# Reading the interface of a minibinder against RNA 2',3'-cyclic phosphodiesterase

The starting design was a 64-residue minibinder with four helices, lying across strands and loops of an RNA 2',3'-cyclic phosphodiesterase from Myxococcota. All structures and effects on binding described here were computed, and none was tested experimentally.

Target sequence, possibly one domain of the protein: MPRLFLGIDLPDEVKLDLQMMSCGIPDARWQQPEQLHLTLHFLGEVDGGDARRSSAALEQLDAPAFDMQLRGAGLFPPRGQPRILWVGVAAPEPVRLVHQRCARILDELGAEREHRKYAPHVTLARFAKTVDPRRVAQWVRGHSLYASASFRVDHVRLYSSVLSQGGPKYRTEAIYPLSG

Starting design: MPRWRESELRRADRDVARLGRWLARNYPEYPNPKRPTRRHILNALSFFPEALEAFDEDEEEERR

Structure prediction before any mutation:
Amino acid sequence: MPRLFLGIDLPDEVKLDLQMMSCGIPDARWQQPEQLHLTLHFLGEVDGGDARRSSAALEQLDAPAFDMQLRGAGLFPPRGQPRILWVGVAAPEPVRLVHQRCARILDELGAEREHRKYAPHVTLARFAKTVDPRRVAQWVRGHSLYASASFRVDHVRLYSSVLSQGGPKYRTEAIYPLSG
Amino acid sequence: MPRWRESELRRADRDVARLGRWLARNYPEYPNPKRPTRRHILNALSFFPEALEAFDEDEEEERR
């Protein structure tokens, strides 16, 4: 069964910036450029029928294209043992709108979903328990003023995910244009 | 066993509520339903494959 998620790809120049930042924490498992993305929705492992219904329903997506800028750094969880290092999104209202409109389409398919505040971000690294939390905190403080160039977001992608020797590998299964 | 290791299947069966709460704390970007199911747990682990080992390490540390 395919493992699916909905997301936004990043331009190559932004991926290069993030790759250049992806150092300075021993034992971090940094994302490769091909893995960098912003997740909108996790769909999970779905059978072929559910995958086709979701893909077809998402063709209804009608939301404006917008400019995005990545900004700042943070952790999940925000306190305690760090698991995920991320960069955030400045002025996130447009991406929250896209997330909301995708959610409405997916909810109409009958999936039970919790409605919670969406925190848009791009994961840079995942940590094993051996990582030194002080180094992680120092990295986050050192990048608190990070800001990417602004870039246009004019489509959303449905991705499939498979595990490989180098971590998850993503394939674009469908592209959904935004208007404007 | 193509996508799921035997240990992941057994862990999901035994530990749905505990692992669900732990995932909500440690991987809050993934949806956190009020009543997590085995399917929810297995889907979460498919996106965060390192999480099961991290959960086991945290559980073992708490027993000491």
């Amino acid at each position: 069964m395919p493992r699916l998620f909905l997301g936004i790809d990043l331009p190559d120049e932004v991926k290069l910036d993030l790759q250049m930042m992806s150092c300075g924490i021993p034992d971090a498992r940094w994302q490769q450029p091909e893995q960098l993305h912003l997740t909108l929705h996790f769909l999970g492992e779905v059978d072929g029928g559910d995958a086709r219904r979701s893909s077809a329903a998402l063709e209804q997506l009608d939301a404006p294209a917008f400019d995005m800028q990545l900004r700042g750094a943070g952790l999940f969880p925000p306190r305690g043992q760090p698991r995920i290092l991320w960069v955030g999104v400045a002025a996130p209202e447009p991406v929250r709108l896209v997330h909301q409109r995708c959610a409405r389409i997916l909810d109409e398919l009958g999936a039970e979903r919790e409605h919670r505040k969406y925190a848009p971000h791009v994961t840079l690294a995942r940590f094993a328990k051996t990582v030194d939390p002080r180094r992680v905190a120092q990295w986050v403080r050192g990048h608190s003023l990070y800001a990417s160039a602004s870039f246009r977001v004019d489509h959303v992608r449905l991705y499939s995910s498979v595990l490989s020797q180098g971590g998850p590998k993503y394939r674009t299964e469908a592209i959904y244009p935004l208007s404007g | 066993m193509p996508r799921w290791r035997e240990s992941e299947l057994r862990r999901a069966d035994r530990d749905v509520a505990r692992l669900g709460r732990w995932l909500a704390r440690n991987y809050p970007e993934y949806p956190n339903p009020k009543r997590p199911t085995r399917r929810h747990i297995l889907n979460a682990l498919s996106f965060f494959p390192e999480a099961l080992e991290a959960f086991d390490e945290d559980e073992e540390e708490e027993r000491r």

At the center, binder Phe47 on helix 3 nestled among target Arg3, Leu4, Phe5, Phe42 and Gly44. The binder loop from Tyr27 to Pro31 covered target Phe42, Phe76, Ile84 and His121. To one side, binder Trp22, Asn26, Tyr27 and Asp58 surrounded target Arg83, while acidic residues of helix 4 paired with target Arg126 and Lys129.

Each design was made by mutating the best binder so far, the working design, and was compared with it.

## 1. p.Trp22Asp/p.Asp58Tyr

The pair p.Trp22Asp/p.Asp58Tyr was expected to reduce affinity sharply. Trp22 on helix 2 had rested against target Arg83, and Asp58 on helix 4 had formed salt bridges with target Arg83 and Lys129. The mutant could not be placed reliably. It gave up both an aromatic face and a charge partner for that arginine, and either loss could have mattered.

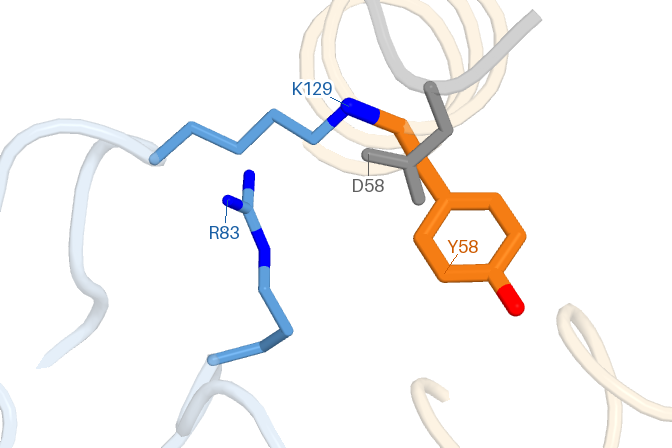
p.Asp58Tyr beside target Arg83 and Lys129, with the old side chain gray, the new one orange and target residues blue. Only one of the repeated predictions is pictured each time, with dashes for its possible hydrogen bonds; a bond that most other predictions lack is treated as absent in the text.

## 2. p.Glu29Arg/p.Arg39Glu/p.Phe47Trp

A large reduction in affinity was also expected from p.Glu29Arg/p.Arg39Glu/p.Phe47Trp. Loop residue Glu29 had hydrogen-bonded to target His121, and Arg39 on helix 3 to the backbone of target Glu45. Both charges were reversed while the central ring grew. Tryptophan may have been too bulky beside target Phe5 and Phe42, but no dependable complex emerged to show it.

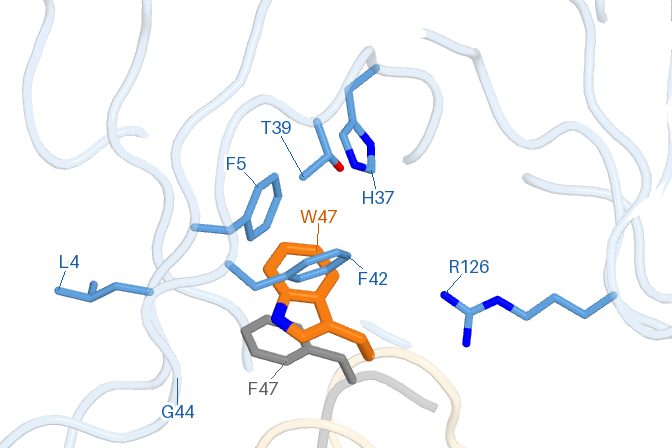
p.Phe47Trp, overlaid on the earlier design's pose, among target Leu4, Phe5, Phe42 and Gly44.

## 3. p.Ala12Leu/p.Asn32Asp/p.Ala54Leu

Together, p.Ala12Leu/p.Asn32Asp/p.Ala54Leu were expected to reduce affinity. In the binder's loops, Ala12 had made no lasting contact and Asn32 had hydrogen-bonded through its backbone to target Arg116. Ala54 on helix 4 had only grazed target Arg83. The mutant's placement was uncertain, and these sparse contacts did not explain the loss.

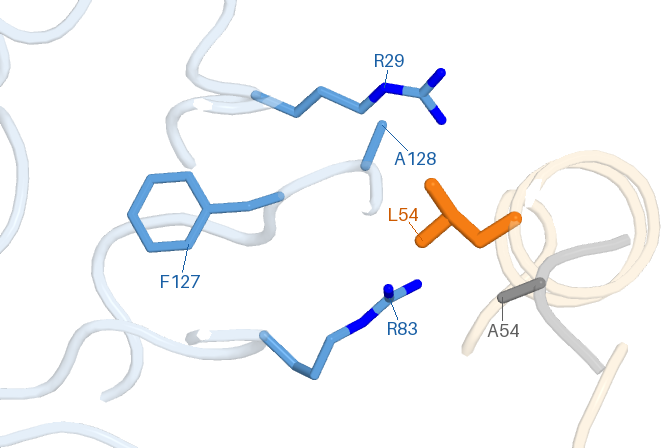
p.Ala54Leu near target Arg29, Arg83, Phe127 and Ala128.

## 4. p.Asn26Asp/p.Pro33Leu

With p.Asn26Asp/p.Pro33Leu, expected affinity fell steeply. Asn26 on helix 2 had lain against target Arg83 and hydrogen-bonded to it, whereas loop residue Pro33 had scarcely reached target Glu114. No clear binding mode remained. Aspartate might seem a natural partner for arginine, but it lacks the amide's hydrogen-bond donor, and removing proline may also have loosened the loop.

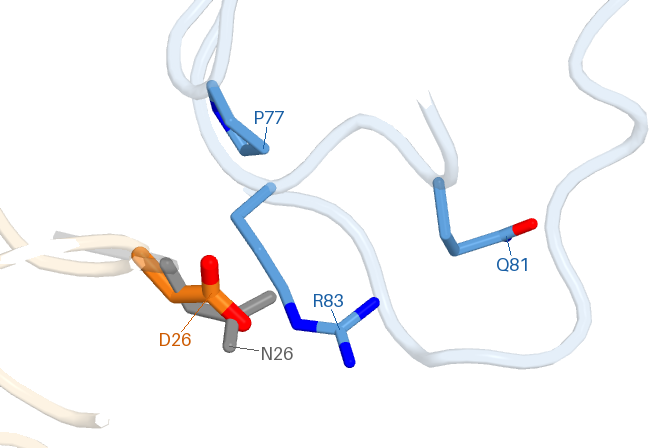
p.Asn26Asp with target Pro77, Gln81 and Arg83.

## 5. p.Asn26Glu/p.Glu29Ala

The mutations p.Asn26Glu/p.Glu29Ala were expected to reduce affinity greatly. Glutamate lengthened the side chain that had bonded to target Arg83, while alanine removed most of the one that had met target Phe42, Phe76 and His121. The binder had no well-defined position afterward, plausibly because two neighboring patches were disturbed at once.

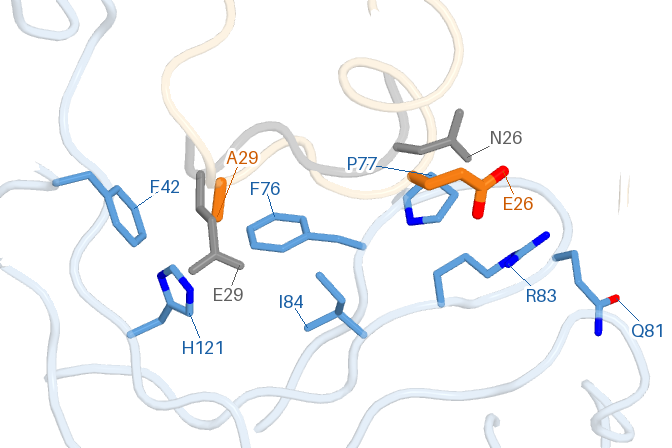
p.Asn26Glu/p.Glu29Ala amid target Phe42, Phe76, Arg83 and His121.

## 6. p.Phe47Tyr

On its own, p.Phe47Tyr was expected to reduce affinity. The new ring still lay against target Arg3, Phe42 and Gly44, and the residue kept its backbone hydrogen bond to target Arg126. It gained hydrogen bonds to the backbone of target Leu4 and Gly44 but lost packing against Leu4 and Phe5. Burying a hydroxyl means stripping away its water, and the new bonds apparently did not repay that cost and the poorer fit.

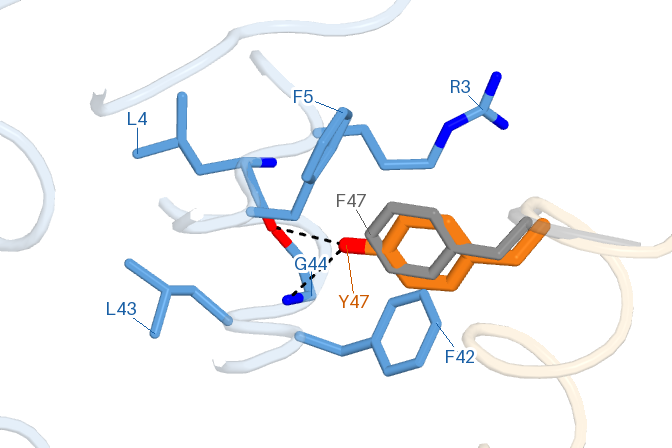
p.Phe47Tyr among target Arg3, Leu4, Phe5, Phe42 and Gly44.

## 7. p.Arg25Glu/p.Asn32Tyr

The pair p.Arg25Glu/p.Asn32Tyr was expected to enhance affinity, and this mutant replaced the start as the working design. Position 25 on helix 2 brushed target Pro77 both before and after. In the loop, Tyr32 lost the backbone hydrogen bond to target Arg116 and only skimmed that residue and Glu114. Elsewhere, binder Arg5 gained a salt bridge with target Glu45. The local contacts offered little explanation, although a more negative helix 2 may have suited the basic surface nearby.

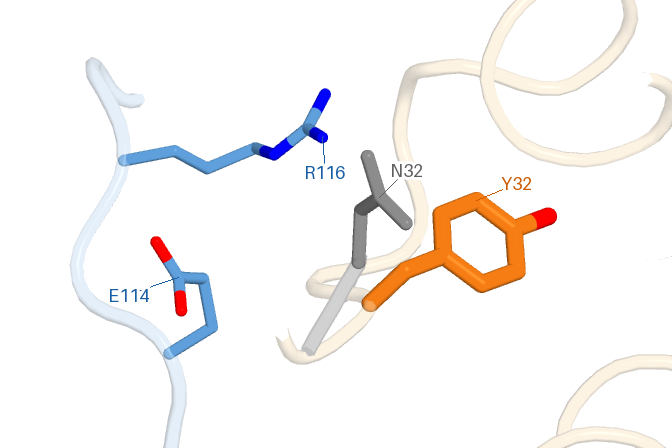
p.Asn32Tyr beside target Glu114 and Arg116.

## 8. p.Tyr32Asp/p.Lys34Pro

Affinity was expected to drop markedly with p.Tyr32Asp/p.Lys34Pro. Both loop residues had made only glancing contact with target Glu114, and the mutant found no convincing placement. Adding an acid and removing a base near that glutamate could have caused repulsion, or proline could have distorted the loop.

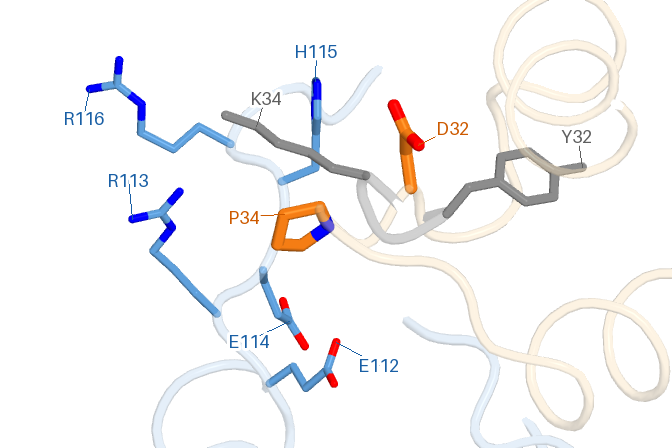
p.Tyr32Asp/p.Lys34Pro alongside the target segment from Glu112 to Arg116.

## 9. p.Glu57Tyr

The single mutation p.Glu57Tyr was expected to reduce affinity severely. Tyrosine on helix 4 still leaned on target Lys129, but binder Glu61 lost its salt bridge to that lysine. Binder Trp22 and Arg5 also lost their contacts with target Arg83 and Glu45, respectively, although binder Arg39 regained its bond to the Glu45 backbone. The scattered changes suggested that swapping an acid for a bulky ring had shifted the binder's seating.

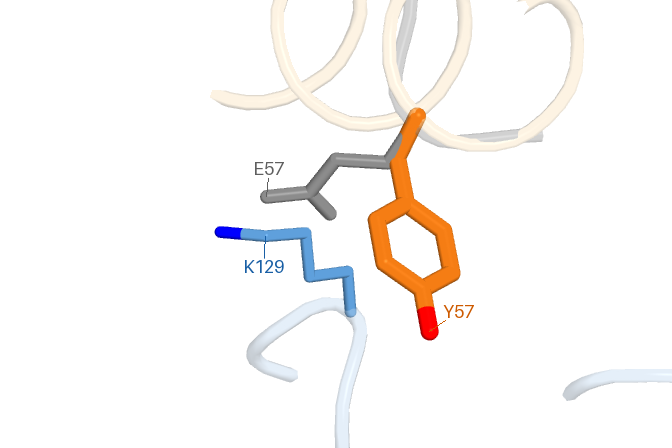
p.Glu57Tyr next to target Lys129.

## 10. p.Ser46Ala/p.Phe47Pro/p.Ala54Met

For p.Ser46Ala/p.Phe47Pro/p.Ala54Met, the expectation was much lower affinity. On helix 3, Ser46 had engaged target Arg3, and Phe47 had filled the site by target Phe5 and Phe42, whereas Ala54 had been peripheral. No trustworthy complex resulted. Proline was the likeliest cause, since it removes the ring and can disrupt a helix, but it was not tested alone.

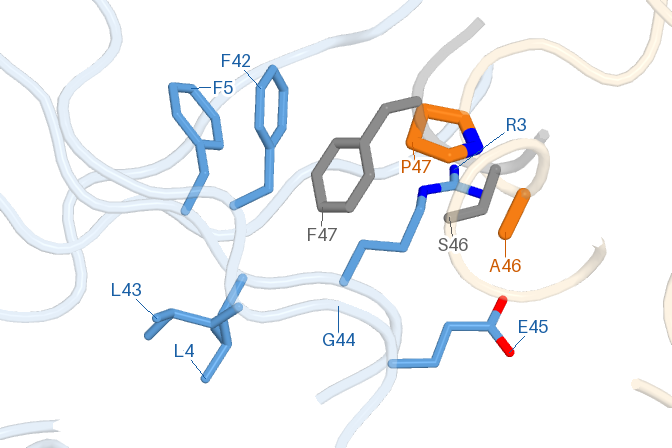
p.Ser46Ala/p.Phe47Pro, overlaid on the earlier design's pose, with target Arg3, Phe5, Phe42 and Glu45.

## 11. p.Tyr30Ile/p.Ser46Gln/p.Phe48Gln

Combining p.Tyr30Ile/p.Ser46Gln/p.Phe48Gln was expected to reduce affinity substantially. Loop residues Tyr30 and Phe48 had both pressed against target Phe42, with Phe48 also reaching target Ile84, while Ser46 had met target Arg3. The new arrangement was unresolved. Taking two rings away probably left this nonpolar patch poorly covered.

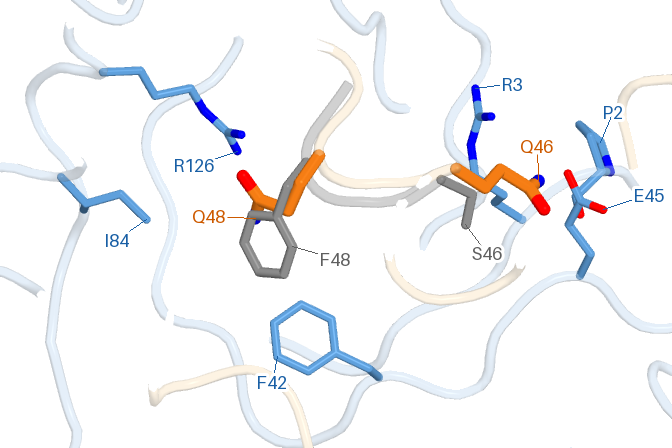
p.Ser46Gln/p.Phe48Gln, overlaid on the earlier design's pose, near target Arg3, Phe42, Ile84 and Arg126.

## 12. p.Tyr27Phe/p.Glu29Tyr

The loop mutations p.Tyr27Phe/p.Glu29Tyr brought a large expected reduction in affinity. Tyr27 had sat against target Arg83 and Ile84, and Glu29 among target Phe42, Phe76 and His121. With no reliable model of the mutant complex, crowding at position 29 and loss of the hydroxyl at position 27 both remained possible causes.

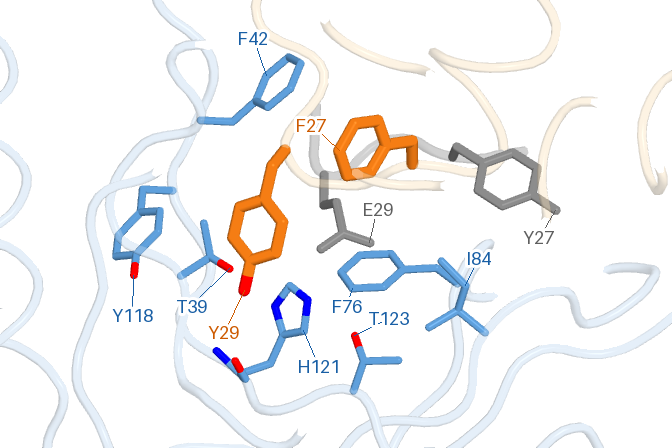
p.Tyr27Phe/p.Glu29Tyr with target Phe42, Phe76, Ile84 and His121.

## 13. p.Trp22Tyr/p.Phe47Ile/p.Glu61Ile

Far weaker binding was expected for p.Trp22Tyr/p.Phe47Ile/p.Glu61Ile. These mutations shrank the ring against target Arg83, put a branched side chain in the central phenylalanine's place, and removed a helix 4 salt bridge to target Lys129. The binder's orientation became uncertain, and the three effects could not be separated.

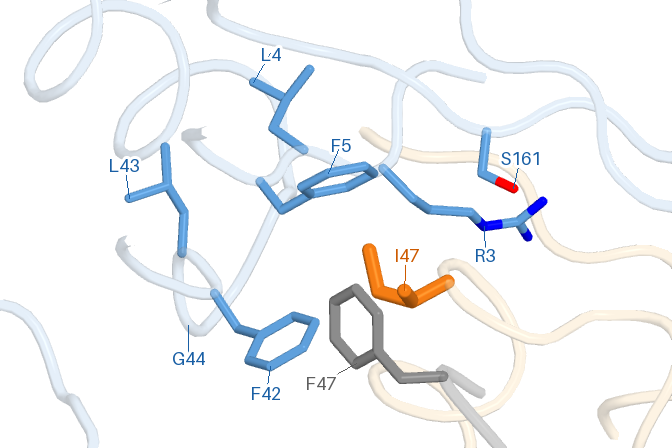
p.Phe47Ile among target Arg3, Leu4, Phe5, Phe42 and Gly44.

## 14. p.Glu29Gln

By itself, p.Glu29Gln was expected to enhance affinity, and it was carried into the working design. Gln29 stayed against target Phe76 and His121 but lost the hydrogen bond to His121 and, in this model, the packing against target Phe42. Binder Pro28 picked up target Pro77, while binder Phe47 lost target Leu4. Glutamine is nearly the same size as glutamate, so the benefit plausibly came from removing a charge from aromatic surroundings while keeping the side chain's reach.

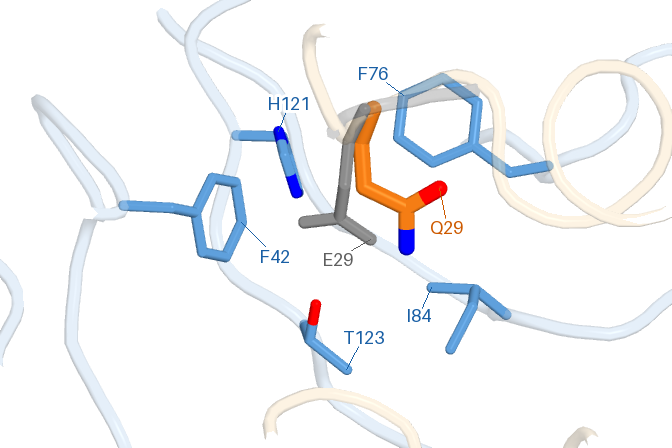
p.Glu29Gln amid target Phe42, Phe76, Ile84 and His121.

## 15. p.Ser46Asp/p.Phe47Gln

On helix 3, p.Ser46Asp/p.Phe47Gln was expected to reduce affinity drastically. Ser46 had contacted target Arg3, and Phe47 had been lodged among target Arg3, Phe5, Phe42 and Gly44. The mutant could not be positioned with confidence. A polar amide was probably a poor substitute for the ring, and aspartate may have been repelled by target Glu45.

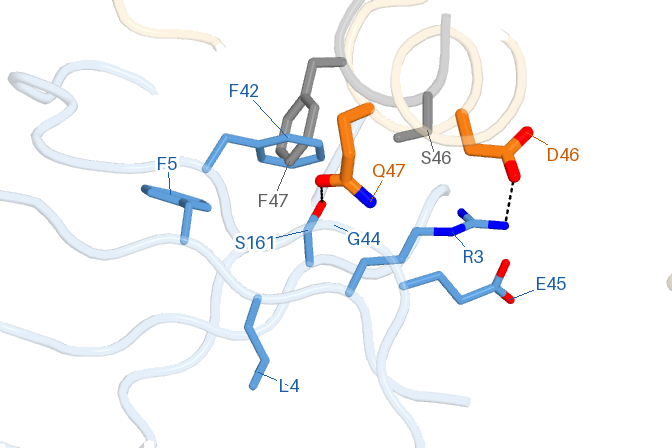
p.Ser46Asp/p.Phe47Gln near target Arg3, Phe5, Phe42 and Glu45.

## 16. p.Glu8Leu/p.Glu25Trp/p.Ala54Gln

Enhanced affinity was expected from p.Glu8Leu/p.Glu25Trp/p.Ala54Gln, and all three entered the working design. Where Glu25 on helix 2 had hardly reached target Pro77, tryptophan spread across Pro77, Pro78 and Arg79 of that loop. Gln54 on helix 4 now lay against target Arg83, while position 8 on helix 1 still made no consistent contact.

Binder Glu50 gained a salt bridge with target Arg29 but lost packing against target Arg126. Binder Ser46 shifted its packing from target Arg3 to Glu45, and binder Pro28 left target Pro77. Aromatic faces stack well on proline rings, which made Trp25 an attractive explanation, though its contribution was not isolated.

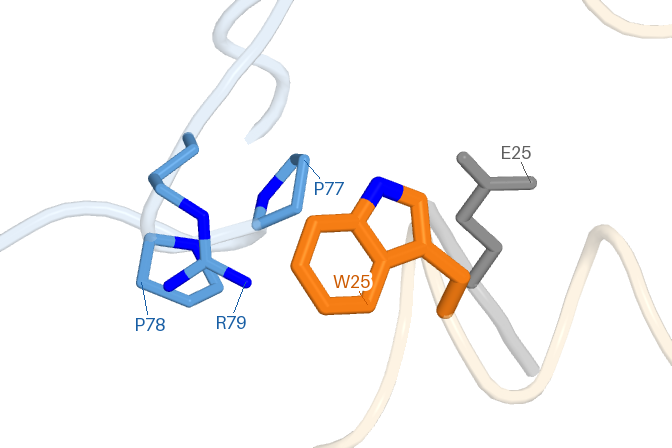
p.Glu25Trp beside target Pro77, Pro78 and Arg79.

## 17. p.Gln29Thr/p.Pro31Phe

In the loop, p.Gln29Thr/p.Pro31Phe was expected to reduce affinity strongly. Both Gln29 and Pro31 had contacted target Phe42 in the working design. Thr29 kept target Phe76 and His121, even hydrogen-bonding to the histidine, but missed Phe42, and Phe31 merely grazed target Arg116. Binder Phe48 also left Phe42 for target Arg126, while binder Ser46 regained packing against target Arg3. Uncovering Phe42 seemed to outweigh these gains.

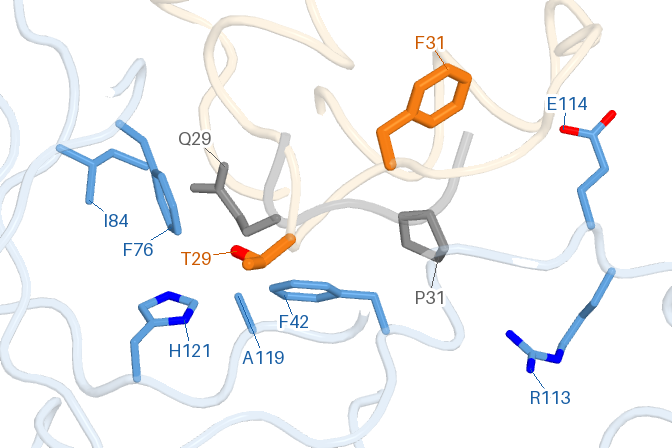
p.Gln29Thr/p.Pro31Phe with target Phe42, Phe76, Glu114 and His121.

## 18. p.Gln29Val/p.Ser46Asp/p.Glu57Gln

With p.Gln29Val/p.Ser46Asp/p.Glu57Gln, affinity was expected to be greatly reduced. In the loop, Val29 retained target Phe76 and His121 but not Phe42. On helix 3, Asp46 touched target Arg3 without the former backbone hydrogen bond and brought its charge close to target Glu45, whose backbone lost its bond to binder Asn43. Gln57 on helix 4 still met target Lys129, and binder Phe48 gained target Arg126. Repulsion at position 46 and shorter reach at position 29 were both plausible contributors.

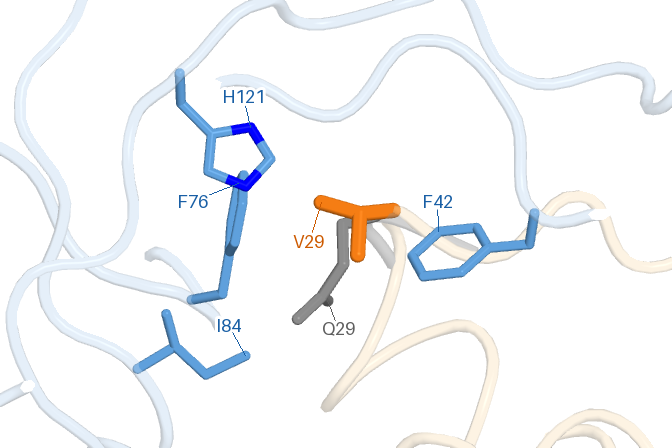
p.Gln29Val among target Phe42, Phe76, Ile84 and His121.

## What this target wants from a binder

Design 16 was the best overall, with a confidently modeled interface and far better expected affinity than the start. It carried p.Glu8Leu/p.Arg25Trp/p.Glu29Gln/p.Asn32Tyr/p.Ala54Gln.

Final design: MPRWRESLLRRADRDVARLGRWLAWNYPQYPYPKRPTRRHILNALSFFPEALEQFDEDEEEERR

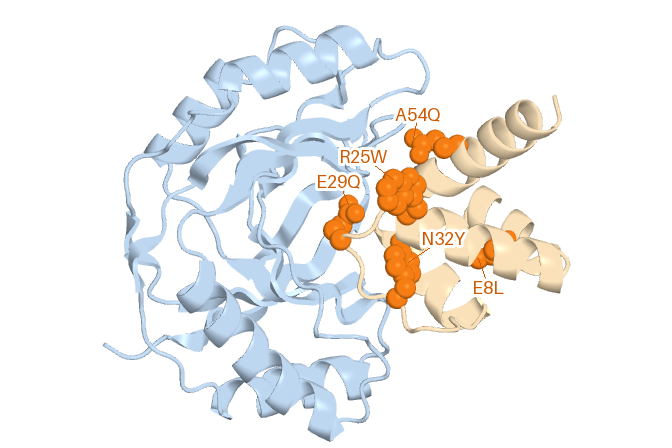
The final complex, with the target pale blue, the binder pale orange and side chains that differ from the start as orange spheres.

The predictions favored a largely aromatic center around target Phe42, formed by binder Tyr30, Pro31, Phe47 and Phe48. Phenylalanine was preferred at position 47, where even tyrosine reduced expected affinity. At binder position 29, facing target Phe76 and His121, neutral glutamine was preferred to glutamate despite losing a hydrogen bond. Those two preferences rested on single mutations, as did that for glutamate over tyrosine at position 57, beside target Lys129.

Around this center, the evidence came from combined mutations. The favored binder enclosed target Arg83 with Trp22, Asn26, Tyr27, Gln54 and Asp58, laid Trp25 over target Pro77 to Arg79, and kept helix 4 acidic, with Glu50 bridging target Arg29 and Arg126. It also retained a small, neutral Ser46.

The predictions argued against replacing binder Phe47, uncovering target Phe42, thinning the contacts around target Arg83, or placing new acids near target Glu45 or Glu114.